The starting design was a 94-residue helical minibinder that lay with helices 1 and 3 against the strands and loops of its target, a LamG domain-containing protein from Chloroflexota. All structures and binding outcomes described here were computed, and none was measured.

Target sequence: MFIGQALTRADIQAIFKSGSEGMCKSAVTLFELPFEGSFLSNGGDVGISQGVTFDTGYLGLGALFNDVDTLFYATEDNIYLGQGALEFWLKPLWNGNDEQSYVFFEIGQEWFNRMRVMKDGANNFRFMIWSPTEEYDAAFNVADWEANEWHHVRVTWTSNEMSLYLDGDLKDVQQGIDLPGYLAPTINIGFTAIEEHKANAVIDEFKIFSNP

Starting binder: SAREIERELFRALYDLFRAIFEGDPESIEKNAERILKLLRKLRNSGVDRSRLEQWYEFLKSMLRRYRRKNEGRSERIERLIKEAIEIIKEMLNR

Structure prediction before any mutation:
């Protein structure tokens, strides 16, 4: 794996050809947080944490986020604006019908030009994208989720489409989207830049890929 | 308390990173001063080694990013960030 460098065109093409049907195989991993007792990414990015501890994860250890726990990384070289996928394992400490909002991932520093994965107060799990002018989402009601059960989250985007997968199943697709005009400088895990949100969950195996 | 100071330091580190991205010299200097003041308060505290290592590597990364931008570069801002790095280095070497 090439650490800290963009892959060559040939590397990207080889991976893409091998694996649209096997999503884990096809994507080049740009950013990977195993959370095995450290906030260092596999690419060597240093995470800054406040309050986050390690607990039993989906594999090994995972990162435990309580009410005020926050973690961020640099965006640079860890995500492509024009397309990608993001996935993680999530063990909520909340029931899906609690009508509370939680955030797991955000890139953003102003109201528009954001990407976010959250659970909202209407009990929808949402992947959200804000262009310079509009909001788009892919969403699925998770009111039947129970606390302390593991779920796999995967979101994908291209210049025209965004998708939400939960537990391996495609739950929603939105076509005809616009992307953010730029990516804000931080990947925020468990918090947002301009709102007060929390995760109240264990997050594990957090990854960002070059391809949907 | 030390826990409260560490929470304020997280916010200052976050704000510094965003300020460097935006190229706002006043905000960069303000947050570098905040970081330095907070680190001086923690200097003789028993801050966890792994947290000191996070801060150390992060601030070195911030200095590199600041130097690459070139817009609004200030010797004072560089000195503030370097001084913060040195305080952490001292704390790591105890």
């Amino acid at each position: 794996m090439f650490i800290g460098q963009a892959l060559t065109r040939a590397d990207i093409q080889a991976i893409f050809k091998s694996g649209s049907e096997g999503m884990c195989k096809s994507a080049v991993t740009l950013f990977e947080l195993p959370f095995e007792g450290s906030f260092l990414s596999n690419g060597g990015d240093v995470g800054i944490s406040q309050g986050v501890t390690f607990d039993t994860g989906y594999l090994g250890l995972g990162a435990l986020f309580n009410d005020v726990d926050t973690l961020f990384y640099a965006t640079e070289d860890n995500i492509y604006l024009g397309q990608g996928a993001l996935e993680f394992w999530l063990k909520p400490l909340w029931n899906g019908n609690d009508e509370q909002s939680y955030v797991f991932f955000e890139i953003g520093q102003e109201w528009f030009n954001r990407m976010r994965v959250m659970k909202d107060g209407a009990n929808n799990f949402r992947f959200m994208i804000w262009s310079p002018t509009e909001e788009y989402d892919a969403a699925f009601n998770v009111a039947d989720w129970e606390a302390n059960e593991w779920h796999h989250v995967r979101v994908t985007w291209t210049s025209n489409e965004m998708s939400l997968y939960l537990d391996g199943d495609l739950k929603d697709v939105q076509q005809g989207i616009d992307l953010p005009g730029y990516l804000a400088p931080t990947i925020n895990i468990g918090f947002t830049a301009i709102e007060e949100h929390k995760a109240n969950a264990v997050i594990d195996e957090f990854k960002i890929f070059s391809n949907p | 308390s030390a826990r409260e100071i560490e929470r304020e330091l997280f916010r200052a580190l976050y704000d510094l990173f965003r300020a460097i991205f935006e190229g706002d010299p006043e905000s960069i200097e303000k947050n570098a001063e905040r970081i330095l003041k907070l680190l001086r308060k923690l200097r003789n505290s028993g801050v966890d080694r792994s947290r000191l290592e996070q801060w150390y590597e992060f601030l070195k990364s911030m200095l590199r990013r600041y130097r690459r931008k070139n817009e609004g570069r200030s010797e004072r801002i560089e000195r503030l960030i370097k001084e913060a790095i040195e305080i952490i280095k001292e704390m790591l070497n105890r």

Helix 1 presented a row of aromatic side chains. Binder F10 sat among target I48, S49, Q50, T70, F72 and F191, while binder Y14 lay against target F72, T186 and F191 and hydrogen-bonded to N188. Binder F17 covered target A74, P185 and T186, and binder F21 met target Y182 and P185. From helix 3, F58 rested on the target's I48 and F72. Polar residues completed the interface: binder R7 touched target Q50, binder R51 and Q54 hydrogen-bonded to target S49, and binder R65 and R68 formed salt bridges with target E76. Each round altered the baseline, the best binder up to that point.

In round 1, the M62R substitution seemed to hurt predicted binding badly. Binder M62, in helix 3, had no stable contact with the target, and the arginine variant could not be placed reliably. The charge may have disturbed the binder's own packing, but the contacts offered no explanation.

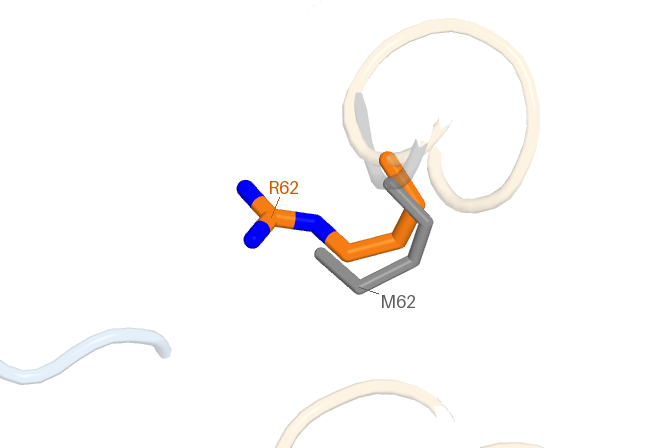
Binder M62R, with the old side chain gray and the new one orange; target residues, blue in the close-ups, are too distant to appear here. In every panel, a dashed line is a polar contact in that particular model; the description keeps to bonds found in a majority of the models.

Had the binder taken on G72R, tried in round 2, the expected result would have been no real change in binding. Neither residue engaged the target from this loop position, and the glycine stayed.

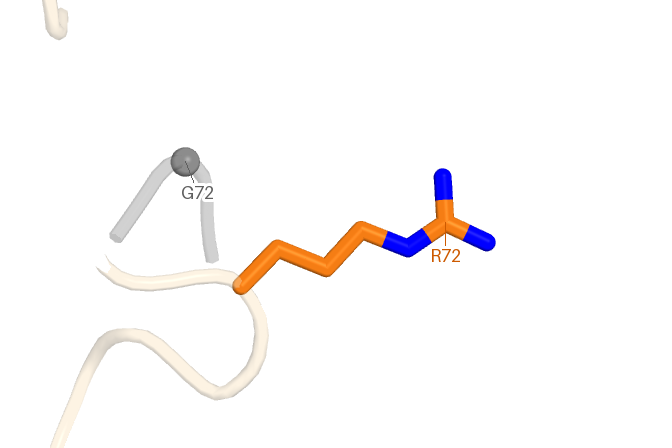
Binder G72R, with the old binder laid onto the new pose and no target residue near enough to draw.

In round 3, Y14W/F17Y sharply weakened predicted binding. The original rings had covered the target from F72 and F191 across to P185, whereas the variant had no dependable pose. Tryptophan lacks the hydroxyl of tyrosine and both replacements added bulk, so a lost hydrogen bond or crowding was plausible, though neither substitution could be singled out.

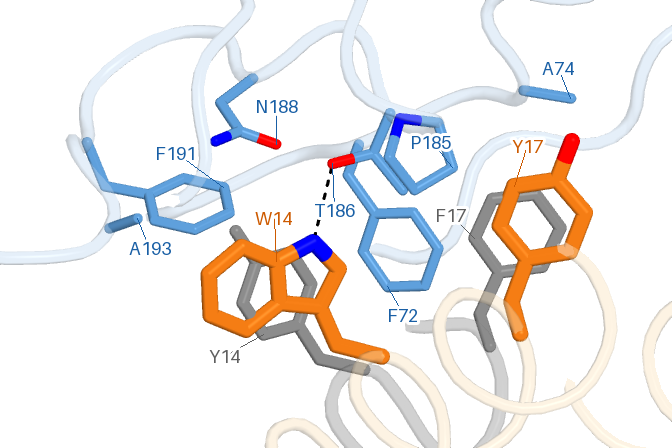
Binder Y14W/F17Y with target F72, A74, P185, T186, N188, F191 and A193.

For the R18V variant of round 4, binding was expected to be much stronger than the baseline's. The arginine, in helix 1, had only grazed target Q109, P185 and A193. Valine settled against Q109 and P185, and binder Y14 gained hydrogen bonds to target Q109 and T186. A compact nonpolar side chain probably let the helix seat better than a long charged one had. R18V was carried forward.

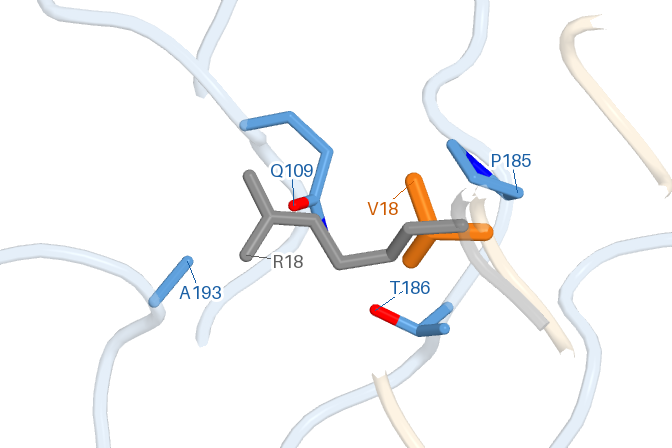
Binder R18V with target Q109, P185, T186 and A193.

Introducing R3E/F17V in round 5 brought a decline in modelled binding. Binder position 3 lost a faint contact with target Q50. At binder position 17, valine kept target F72 and A74, both touched by the ring in this baseline, but fell short of P185 and T186. Contacts also shifted elsewhere, and this pair alone could not apportion the loss.

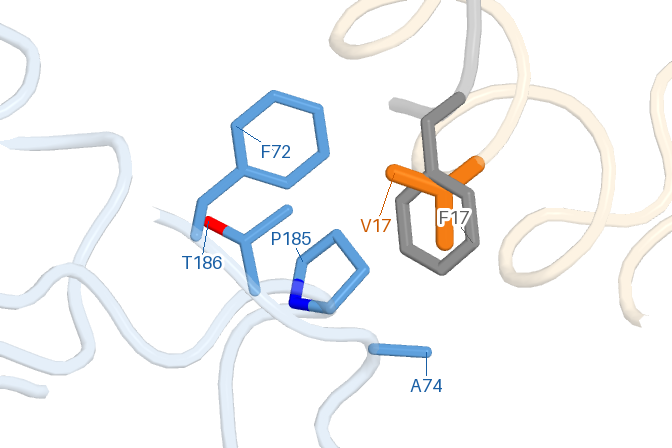
Binder F17V, from R3E/F17V, with target F72, A74, P185 and T186.

Round 6 compared F17V alone with the baseline, and its computed binding was judged worse. Valine retained only target A74, and binder R7, Y14 and V18 lost packing against target Q50, N188 and Q109, respectively. New contacts, including a salt bridge from binder R65 to target D45, did not compensate. F17V thus sufficed for a loss without R3E, probably because spanning this patch took the reach of a ring.

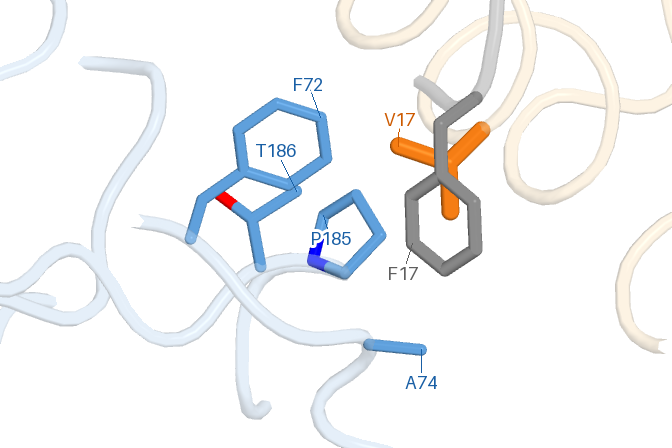
Binder F17V alone, with target F72, A74, P185 and T186.

The S61Q substitution in round 7 seemed to do nothing for predicted binding. The serine, in helix 3, had made no lasting target contact, and the longer glutamine merely brushed target V46. It was not kept.

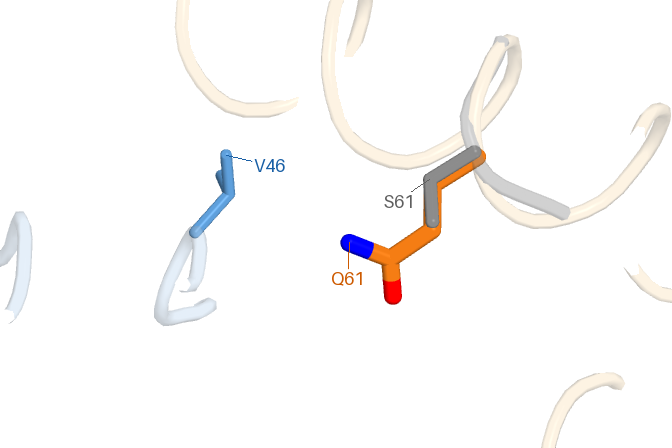
Binder S61Q with target V46.

Had the binder adopted R68G in round 8, its modelled binding would have stayed about the same. Glycine gave up the salt bridge to target E76, which suggested that this pairing contributed little, perhaps because binder R65 shared the same partner. The baseline retained R68.

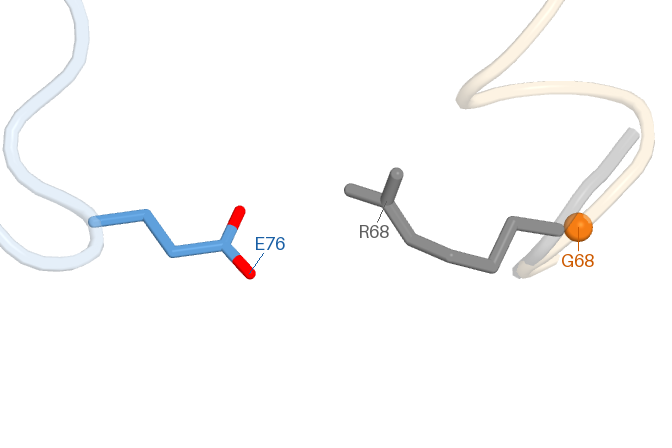
Binder R68G with target E76.

In round 9, E22Y improved predicted binding. The glutamate had found no regular partner on the target, but tyrosine lay against target Q109 and Y182 and hydrogen-bonded to the latter. Binder Q54 also picked up target V46. The new ring apparently extended the aromatic row of helix 1 onto a surface suited to both packing and polar contact. E22Y joined the baseline.

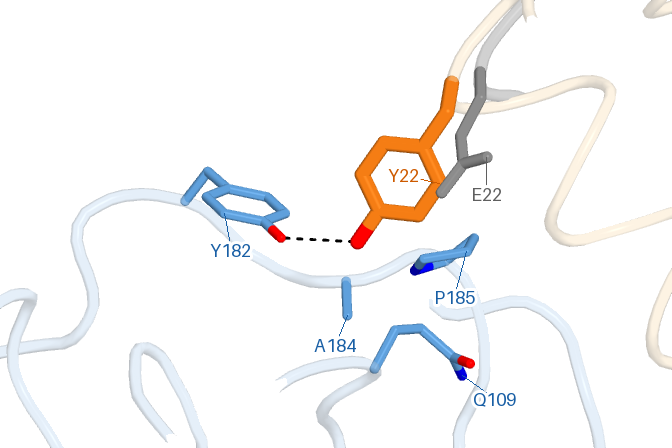
Binder E22Y with target Q109, Y182, A184 and P185.

For the R11Y/K82E variant of round 10, binding was expected to be stronger than the baseline's. Binder Y11 lightly touched target T70 and K198, where arginine had made no stable contact, and binder Y22 gained a hydrogen bond to target Q109. Position 82, in helix 4, engaged the target neither before nor after. These modest changes did not establish which substitution mattered, and both were kept.

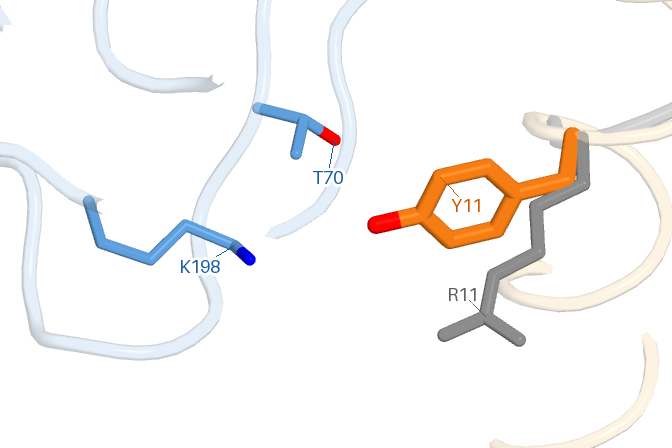
Binder R11Y with target T70 and K198.

Introducing Y22S in round 11 produced a drop in computed binding. Serine lost the hydrogen bonds to target Q109 and Y182, along with the packing against them and P185, and binder F21 also slipped off target Y182. A hydroxyl was seemingly of little use without the ring to carry it to the target.

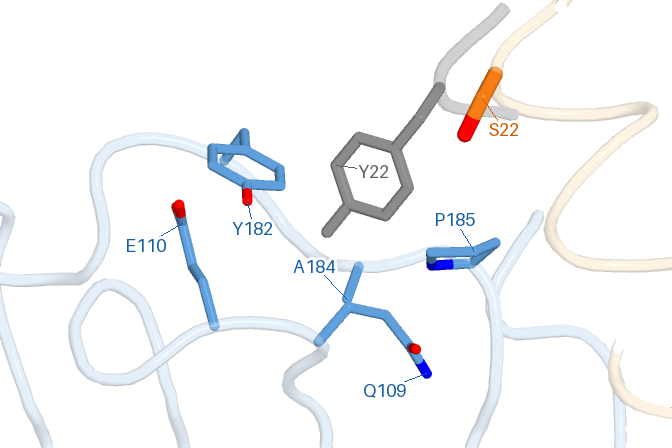
Binder Y22S with target Q109, E110, Y182, A184 and P185.

Round 12 set F21G against the baseline, and its predicted binding was judged far worse. Phenylalanine had rested on target Y182 and P185, while glycine scarcely reached the proline. Binder F17 also traded target P185 for F72. The loss of nonpolar surface against this target loop was the likely cause, and glycine may have loosened the helix as well.

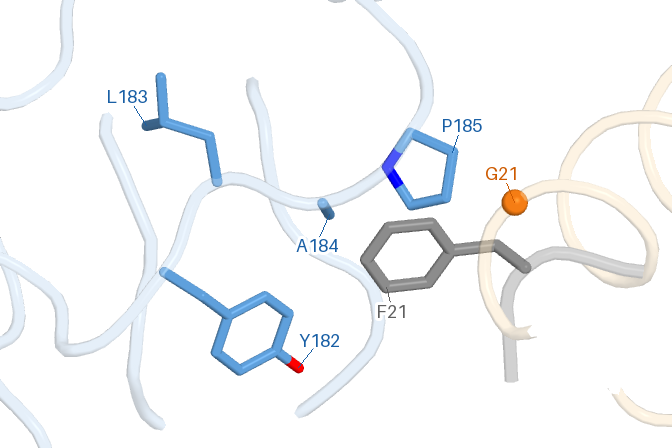
Binder F21G with target Y182, L183, A184 and P185.

In round 13, the V18D substitution appeared to hurt modelled binding severely. Aspartate still touched target Q109 and even hydrogen-bonded to it, but binder Y22 lost its own bond to that residue. The cost of stripping water from a carboxylate probably outweighed the new bond. Arginine had also fared much worse than valine, suggesting that either charge was unwelcome here.

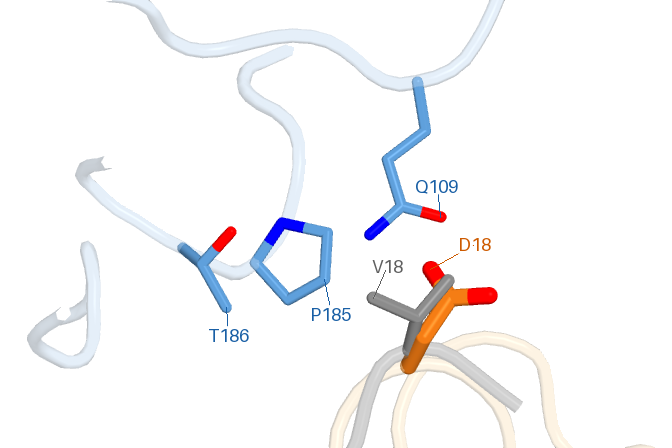
Binder V18D with target Q109, P185 and T186.

Had the binder taken on R7K/F17V in round 14, the result would have been a large predicted loss of binding. Binder R7 by then lay against target Q50 and V68 and hydrogen-bonded to the V68 backbone, whereas lysine only skimmed Q50. Binder V17 again missed target P185 and T186. The loss exceeded that of F17V alone, hinting at a cost from R7K, although the baseline had changed in between.

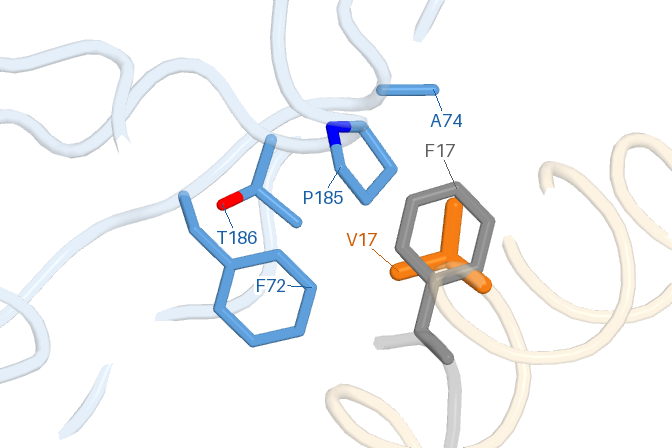
Binder F17V, from R7K/F17V, with target F72, A74, P185 and T186.

In round 15, R51N had no appreciable effect on computed binding. Asparagine stayed just within reach of target S49 but lost the hydrogen bond to its backbone. That bond looked dispensable, possibly because binder Q54 also held target S49. The baseline was unchanged.

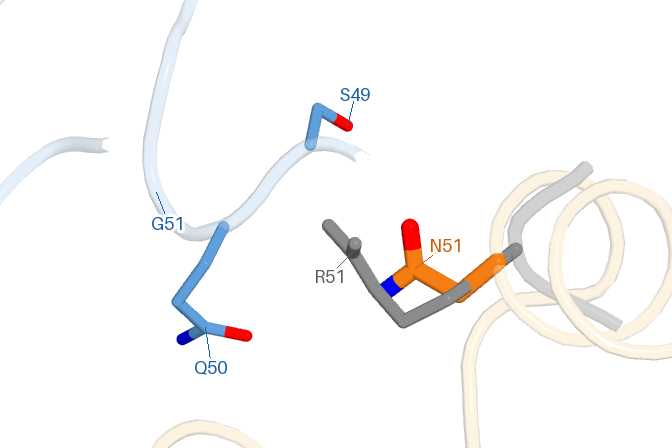
Binder R51N with target S49, Q50 and G51.

For the R7K/S61Q variant of round 16, binding was expected to be weaker than the baseline's. Lysine kept target Q50 but lost both the packing and the backbone hydrogen bond at V68, while binder Q61 grazed target A74. Since S61Q had been neutral on an earlier baseline, losing arginine's longer, broader tip was the likelier cause, though R7K was never tried alone.

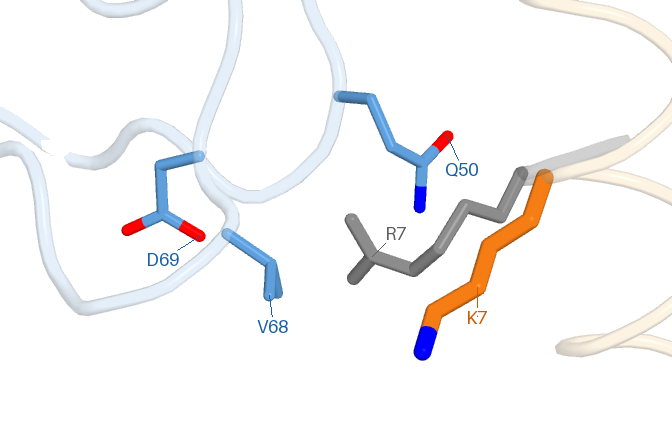
Binder R7K with target Q50, V68 and D69.

Introducing R51Q/R65K in round 17 gave no clear shift in predicted binding. Glutamine preserved the hydrogen bond to the target's S49 backbone, and lysine the salt bridge to its E76, so each apparently did its predecessor's job. Binder Y11 gained contact with target F191, and binder R68 lost its salt bridge. Neither substitution was kept.

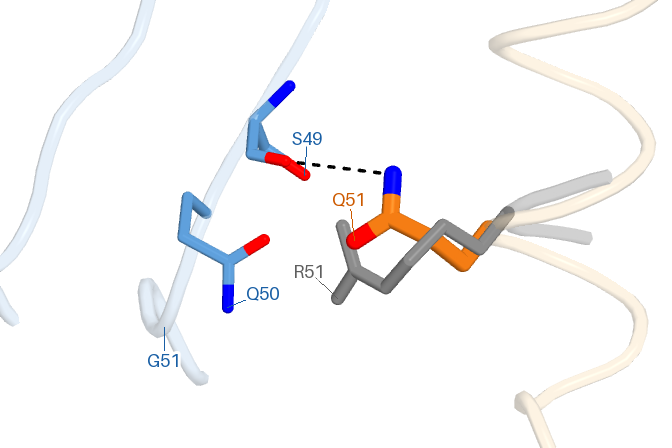
Binder R51Q with target S49, Q50 and G51.

The best design overall emerged from round 10 and carried R11Y/R18V/E22Y/K82E. Its predicted binding was far better than the starting design's, and its interface was modelled with confidence.

Final binder: SAREIERELFYALYDLFVAIFYGDPESIEKNAERILKLLRKLRNSGVDRSRLEQWYEFLKSMLRRYRRKNEGRSERIERLIEEAIEIIKEMLNR

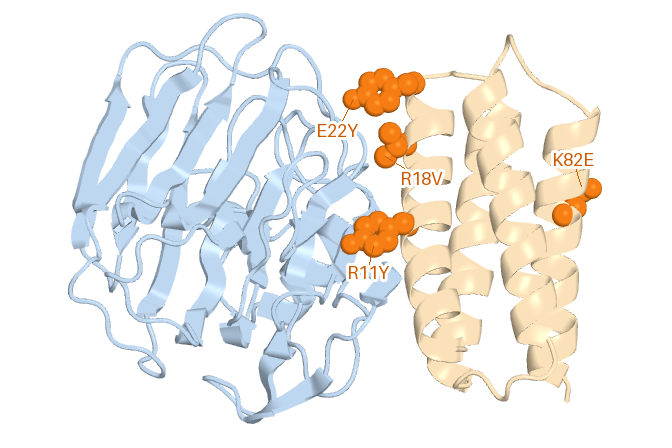
The whole final complex, with the target pale blue, the binder pale orange and the side chains that differ from the start as orange spheres.

The predictions favored a binder with an aromatic face on helix 1: F10 and Y14 on the target surface around F72 and F191, F17 and F21 against target P185, and Y22 reaching target Q109 and Y182. Within that face, binder position 18 did best with small, nonpolar valine, and position 7 probably needed arginine to reach the target's V68 backbone. Binder F10, Q54 and F58 all met target I48 but were never varied, so their importance rested on contacts alone. Binder positions 51, 61, 65 and 68 appeared more forgiving. The predictions argued against shrinking the binder's rings at 17, 21 or 22, enlarging 14 and 17 together, placing a charge at 18, or putting arginine at 62.